# Fitting a nanobody to a helix and its flanking loops on an exoribonuclease-like protein

A surface that mixes aliphatic side chains with lysines, carboxylates and exposed backbone poses an awkward problem: a binder must cover the greasy parts without leaving polar groups stripped of water and unpaired. Here that surface belongs to a 3'-5' exoribonuclease Rv2179c-like domain-containing protein, and the binder is a nanobody.

Target sequence: MKVFFDTEFTGLHKNTTLISIGLVAEDGRTFYAESTEYDKSQIDEWIQKNVLDNLLLNDKRPHYNNVDWDNVRMKDSLNQISIMLSQWLAKFEKVEMWSDCLAYDWVLFCDLFGHAFRIPKNVYYIPFDISTLFKVMGIDPNINREEYVGITGTKHNALHDALVIKACYEKIMSSL

Starting nanobody: EVQLVESGGGLVQAGGSLRLSCVASGIDYPLLLMAWYRQPPGNERDWVATIEVITTKYADSVKGRFTVSRDNAKNTLYLQMNSLEPEDTATYYCWDVLRDIWGQGTLVTVSS

Backbone model:
């Protein structure tokens, strides 16, 4: 099972903190969480405008798809996000994690579980990056992702970006 | 307020066709991840089809007979239903997965 993910965070440095995480599985199941615990002292005008203003969850409310619990929306502590994300990932036999320019995304994903060796056992320890896939396929790695997949007007949050990452992967693979 | 409204349901003879529409209003981003479900009389809600940005997927029971499509210029999701069978009789719902909202449904009755 391929899982496509993206994060939003408080800065481009090693002391960054997770604001939100969005995941879209290959079969279309989704997980989206906003942290209540990000470092507010790191928030500047740019993070407010480009990250916080694009968040999807205005208040704490029920965040479960009540058909089969396959689609999670939650705003909570990092510990609760870790528990719920572990349970959501456990629904799959094997997981490959895919992101876009993944360096911070992967570290922040692993940090939800406290340590890279404590990620769910069914998650492969090697993450994959669509920017590398673009380069290998001879496509400009800086291409506008929405234009490439023929879509406009996303809100550029972690959930929407994860879906765009998935769509990029699917379009690249369909061209083989 | 975001709303989904289905239309195009009705009574049709077996072997006939219908096209369902699901119109979204009050949305601030396009239709991205959408699904059709159906609820037969006295039964649970069943998955019919999902449309993503690139990929479409169908339940085995409708493959080759039903086609899902999307027109984001009109904020509309479609379900083209061909070769209808009495077992297709149900209330059909559209679901916006990212927004987690459902339409009110449209009734399709297929007579033998």
């Amino acid at each position: 099972m391929k899982v496509f993910f993206d994060t939003e965070f408080t800065g481009l440095h090693k002391n960054t903190t997770l604001i939100s995480i969005g995941l879209v599985a290959e079969d279309g199941r989704t997980f989206y969480a906003e942290s209540t615990e990000y470092d507010k002292s790191q928030i500047d005008e740019w993070i407010q405008k480009n990250v916080l203003d694009n968040l999807l969850l205005n208040d704490k409310r029920p965040h479960y798809n009540n058909v089969d619990w396959d689609n999670v929306r939650m705003k909570d502590s990092l510990n609760q996000i870790s528990i719920m994300l572990s349970q959501w990932l456990a629904k799959f036999e094997k997981v490959e994690m895919w992101s876009d320019c993944l360096a911070y995304d992967w570290v922040l994903f692993c940090d939800l579980f406290g340590h890279a060796f404590r990620i769910p056992k069914n998650v492969y320890y090697i993450p994959f990056d669509i920017s590398t896939l673009f380069k290998v396929m001879g496509i400009d790695p800086n291409i506008n992702r929405e234009e490439y997949v023929g879509i406009t007007g996303t809100k550029h949050n972690a959930l929407h970006d994860a879906l765009v990452i998935k769509a990029c992967y699917e379009k690249i693979m369909s061209s083989l | 307020e975001v709303q989904l409204v289905e239309s195009g349901g009705g009574l049709v003879q077996a072997g006939g066709s219908l096209r369902l529409s699901c119109v979204a209003s009050g949305i601030d981003y396009p239709l991205l991840l959408m699904a059709w479900y159906r609820q037969p009389p006295g039964n649970e809600r069943d998955w019919v089809a999902t449309i993503e940005v690139i990929t479409t997927k169908y339940a085995d029971s409708v493959k080759g007979r039903f086609t899902v499509s999307r027109d984001n210029a009109k904020n509309t999701l479609y379900l083209q239903m061909n070769s209808l069978e009495p077992e297709d009789t149900a209330t059909y719902y559209c679901w916006d997965v990212l927004r987690d909202i459902w339409g009110q449904g449209t009734l399709v009755t297929v007579s033998s």

Every structure and every change in binding described here is a computed prediction, with no laboratory measurement behind it. Residues are numbered sequentially along each chain, not by an antibody scheme. Each step mutates the incumbent, the best design so far.

## CDR1 and CDR3 near the target's Lys155 and Leu159

The first step pairs D28S with Y29R, and predicted affinity falls steeply. In the starting CDR1, Asp28 forms a salt bridge with the target's Lys155, while Tyr29 lies against that lysine and target His160. The mutant has no reliable placement. Removing an acid and adding an arginine beside a lysine plausibly turns attraction into repulsion, though the two mutations cannot be separated.

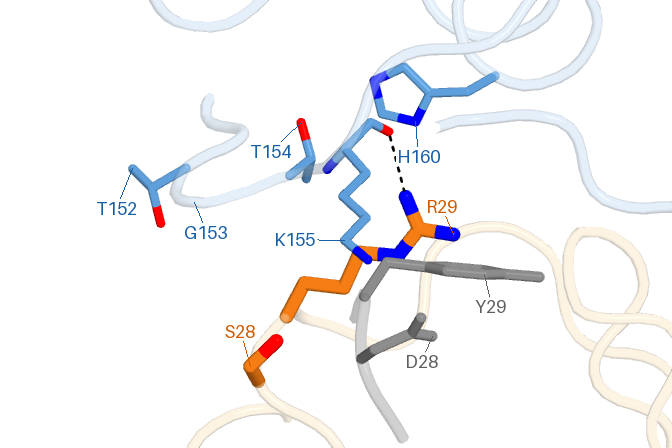
D28S and Y29R near target Lys155 and His160, with old side chains in gray, new ones in orange and target residues in blue. These views use one predicted model apiece and draw its polar contacts as dashes; the text follows the consensus of the predictions, so the two can differ.

L98V, in CDR3, ranks far worse than the incumbent. Like the leucine, Val98 touches target Leu159, and it adds a backbone hydrogen bond to target Arg73. But the nanobody shifts, and its Tyr29 and Pro30 leave the target's His160 and Gly153, respectively. The shorter, beta-branched side chain may reach its partner only at the expense of CDR1.

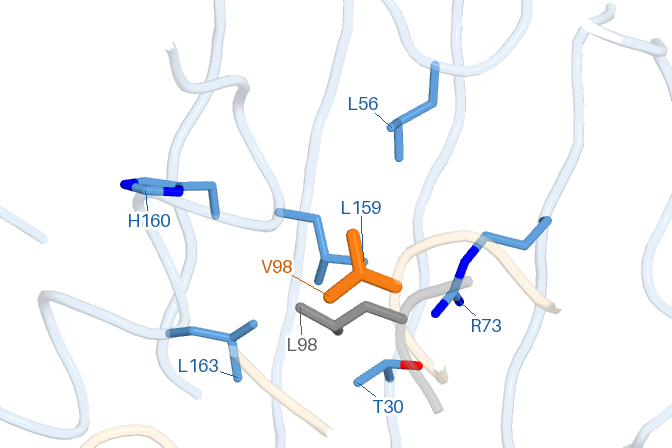
L98V among target Arg73, Leu159, His160 and Leu163.

Y29N with D100P is strongly disfavored by the calculation. The nanobody gives up the ring that lies against target Lys155 and His160, along with an aspartate that only grazes target Asn65, and no dependable complex emerges. Lost packing could be responsible, as could the constraint that proline places on the CDR3 backbone.

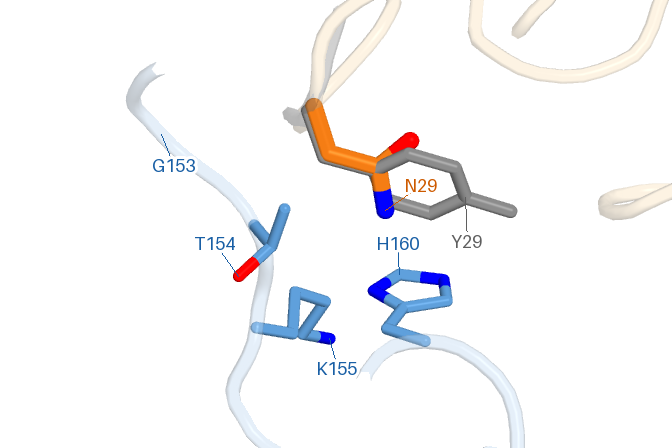
Y29N, laid onto the earlier design's pose, near target Lys155 and His160.

D28K on its own is expected to hurt badly. The salt-bridge partner of target Lys155 becomes another lysine, and the nanobody's position is no longer well defined. Repulsion between the two amines is the natural reading.

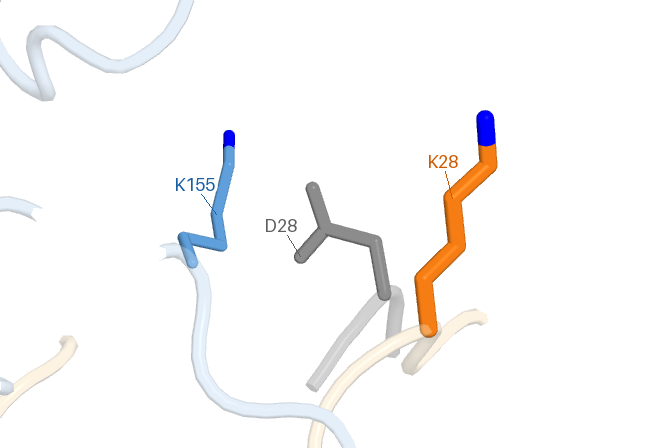
D28K, superimposed on the earlier design's pose, beside target Lys155.

With P30G, predicted affinity falls. The nanobody's Pro30 rests on target Gly153, whereas glycine merely brushes target Thr152. Other contacts rearrange, with target Leu163 exchanging the nanobody's Val53 for Leu33. Proline probably offers both a small packing surface and a stiffer loop, and glycine supplies neither.

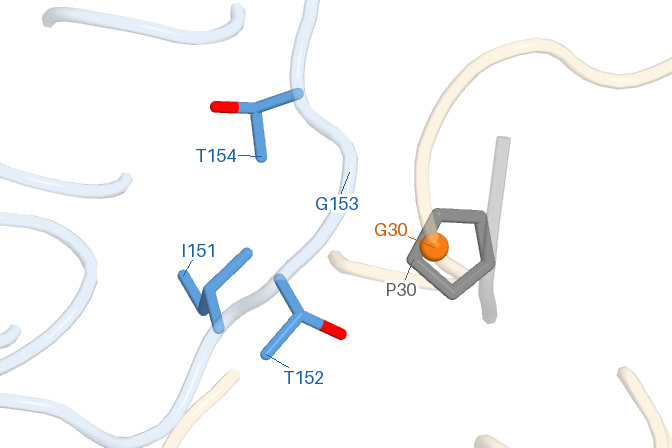
P30G beside target Ile151, Thr152, Gly153 and Thr154.

## The target's helix and the loop before it

L32D and I54L together rank far below the incumbent. The nanobody's Leu32 covers Ile151 and Thr154 in the target loop, and its Ile54 meets Ala167 and Glu170 on the target helix. The mutant cannot be placed with confidence. Putting a carboxylate against an isoleucine looks the costlier change, but this step does not isolate it.

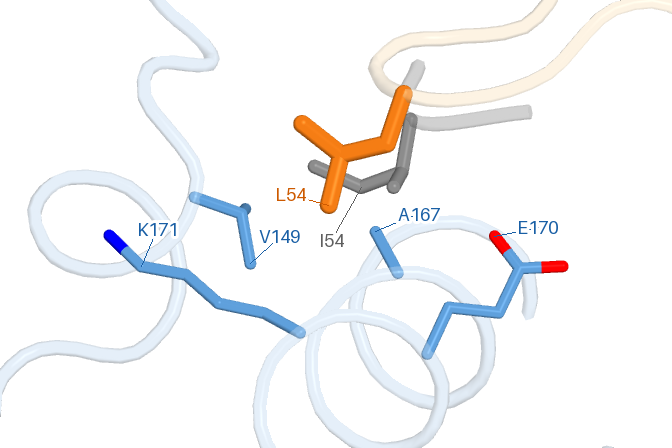
I54L near target Val149, Ala167, Glu170 and Lys171.

D28N brings a large drop in predicted affinity. Asparagine is nearly the same shape as aspartate but cannot form the salt bridge to target Lys155, and again no convincing complex results. Taken with the serine and lysine variants, this suggests that the starting design depends on the negative charge here.

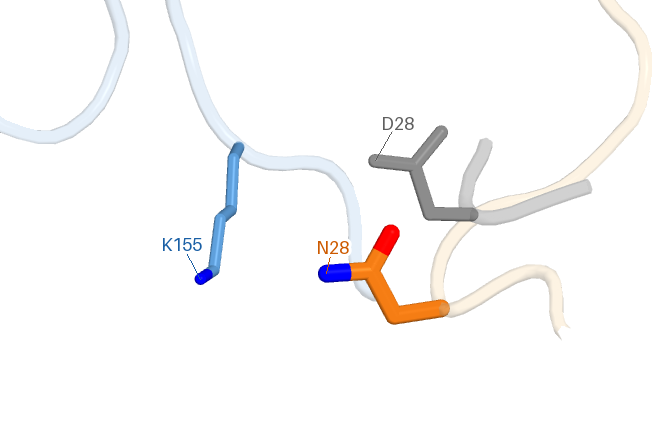
D28N beside target Lys155.

The calculation disfavors T55N in CDR2. Threonine and asparagine both hydrogen-bond to target Glu170, so the local contact does not explain the result. Farther away, the nanobody's Tyr29 and Pro30 lose target His160 and Gly153, while its Leu33 gains target Leu163. The starting design remains the incumbent.

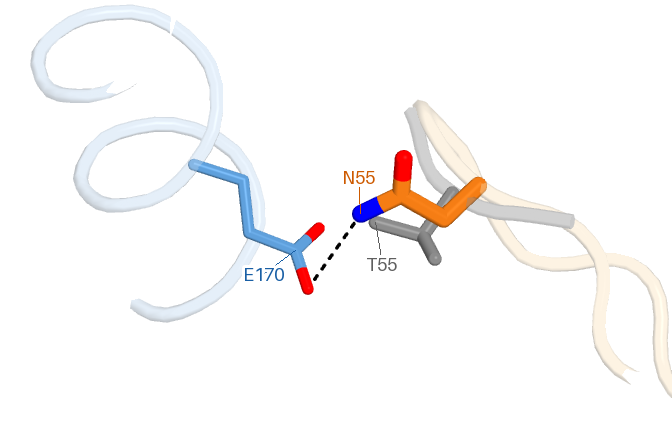
T55N beside target Glu170.

V53I with T55S ranks better, and the pair is carried forward. The nanobody's Val53 sits in a hydrophobic patch formed by target Val149, Ile151, Leu163 and Ala167. Isoleucine keeps these partners and also reaches target Val164, while Ser55 preserves the hydrogen bond to target Glu170. Fuller packing is an attractive explanation, although neither mutation is tested alone.

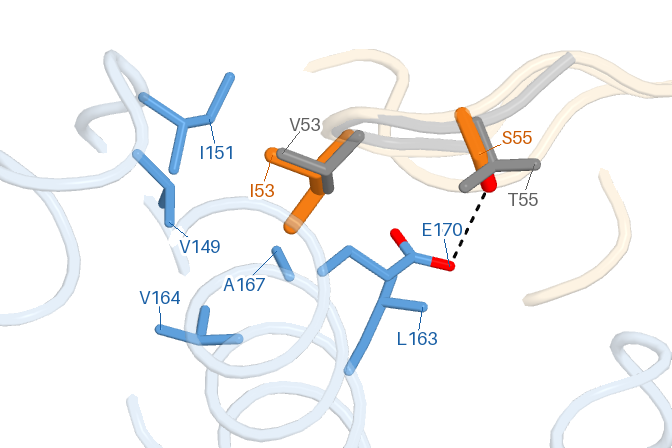
V53I and T55S with target Val149, Ile151, Leu163, Val164, Ala167 and Glu170.

## Around the target's Leu163

W95L plus L98F is expected to hurt relative to the new incumbent. In CDR3, Trp95 leans on target Asn65, but Leu95 finds no consistent partner. Phe98 keeps target Leu159 and spreads onto target Leu56, His160 and Leu163, while CDR1 both gains and loses contacts. The broader footprint of phenylalanine does not make the pair better, and either mutation could carry the penalty.

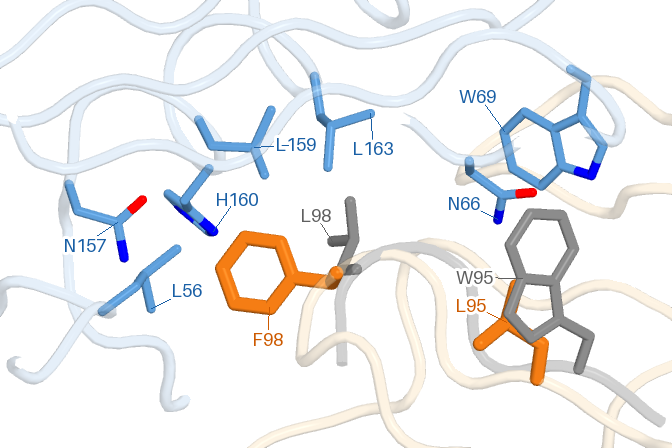
W95L and L98F with target Leu56, Asn66, Leu159, His160 and Leu163.

Predicted affinity falls sharply with L33D and I54H. The incumbent's Leu33 just skims target Gly28, Thr30 and Leu163, and its Ile54 lies against target Val149, Ala167 and Glu170. The mutant yields no trustworthy arrangement. Both mutations bring polar groups to partly nonpolar surfaces, so either may cost more in desolvation than it repays.

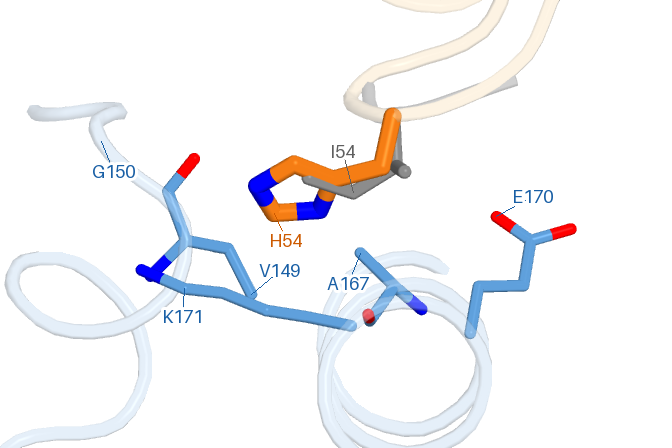
I54H, laid onto the earlier design's pose, near target Val149, Ala167 and Glu170.

L33M with K57H is favored by the calculation and becomes the incumbent. The nanobody's Met33 settles onto target Gly28, Thr30 and Leu163, which leucine scarcely reaches. Its Lys57 hydrogen-bonds to the backbone of target Glu26 but sits close to target Lys166; His57 instead rests against target Asp27. Methionine's flexible reach and relief of charge repulsion may both contribute.

The effects spread across the interface. The nanobody's Tyr37 gains hydrogen bonds to target Asp68 and Asn71, while CDR1 loses contacts, including the salt bridge from Asp28 to target Lys155. That bridge appears dispensable in this rearranged complex.

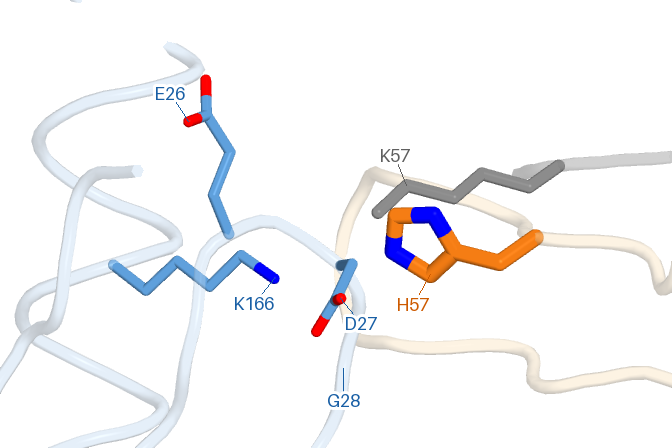
K57H near target Glu26, Asp27, Gly28 and Lys166.

E52W ranks far worse. The nanobody's Glu52 lies against target Leu163 and forms a salt bridge with target Lys166, despite the nearby negative charge of target Glu170. With tryptophan, the model finds no secure placement. Loss of the ion pair, excess bulk or both could account for this.

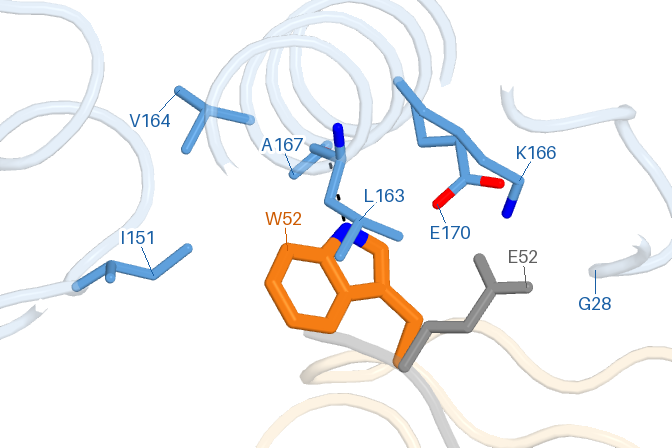
E52W among target Leu163, Lys166 and Glu170.

## The flanks of the interface

Predicted affinity rises with Y29S, which is kept. The nanobody's Tyr29 by now leans only on target Lys155, and serine contacts target Thr154 instead. Some distant contacts disappear, including the bond from nanobody Tyr37 to target Asp68, so the contacts offer no clear reason for the gain. A small residue may simply sit more easily against this loop. The earlier arginine and asparagine variants came with other mutations in a different background, so they do not show that the ring is required.

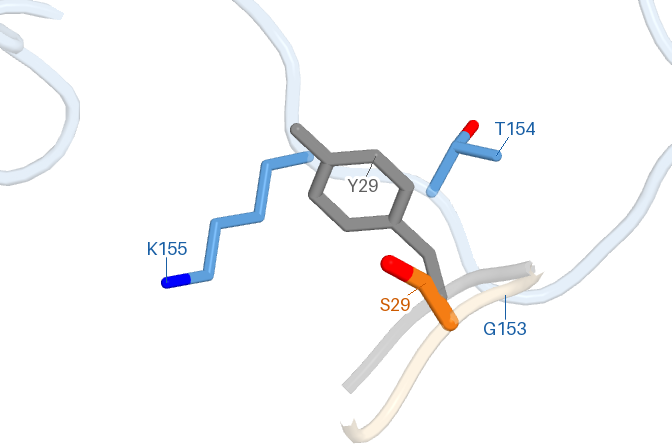
Y29S beside target Gly153, Thr154 and Lys155.

I54Y with D100W is heavily disfavored by the calculation. The nanobody's Tyr54 retains isoleucine's contacts with target Ala167, Glu170 and Lys171 and adds target Val149. Its Trp100 trades aspartate's hydrogen bond to target His63 for packing against target Asn71 and Arg73. Meanwhile, nanobody Ile53, Trp95 and Leu98 lose target Val164, Arg73 and His160, respectively. One or both large rings may be displacing well-seated neighbors.

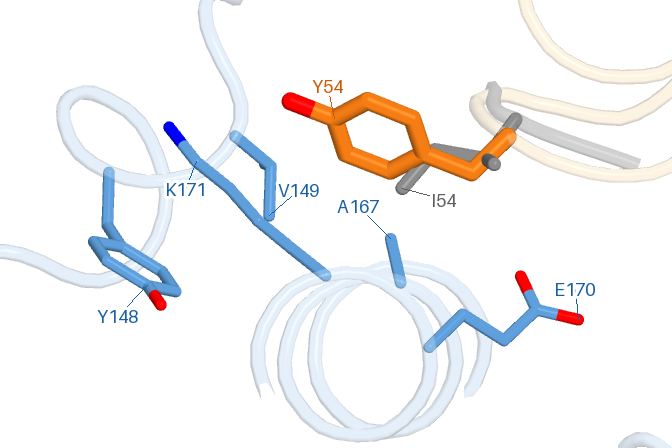
I54Y near target Val149, Ala167, Glu170 and Lys171.

## The interface as a whole

The best design carries Y29S, L33M, V53I, T55S and K57H. It ranks far better than the start, and its interface is predicted with confidence.

Final nanobody: EVQLVESGGGLVQAGGSLRLSCVASGIDSPLLMMAWYRQPPGNERDWVATIEIISTHYADSVKGRFTVSRDNAKNTLYLQMNSLEPEDTATYYCWDVLRDIWGQGTLVTVSS

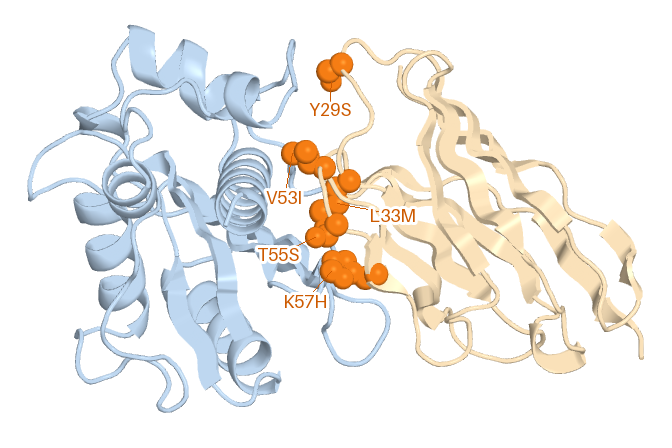
The final complex, with the target in pale blue, the nanobody in pale orange and side chains that differ from the start as orange spheres.

The predictions favor a center of medium-sized hydrophobic side chains. The nanobody's Ile53 fills the patch around target Val164, with Ile54 beside it on the helix. Its Leu32 covers target Ile151, its Met33 reaches target Thr30 and Leu163, and its Leu98 rests on target Leu159, where valine fares much worse.

Around that center, they favor matched polar groups: nanobody Glu52 opposite target Lys166, a small hydroxyl at position 55 for target Glu170, and histidine at 57 against target Asp27. The nanobody's Tyr37, Asp100 and Val97 backbone hydrogen-bond to target Asn71, His63 and Arg73, respectively, with its Trp95 packed alongside. In CDR1, Ser29 and Pro30 suit the target loop, and Asp28 is best retained, although its replacement is tested only while its salt bridge is present.

The predictions disfavor glycine at nanobody position 30, asparagine at 55 and tryptophan at 52. Acids at 32 or 33, proline at 100 and large rings at 54 or 100 also look best avoided, though that evidence comes only from paired mutations.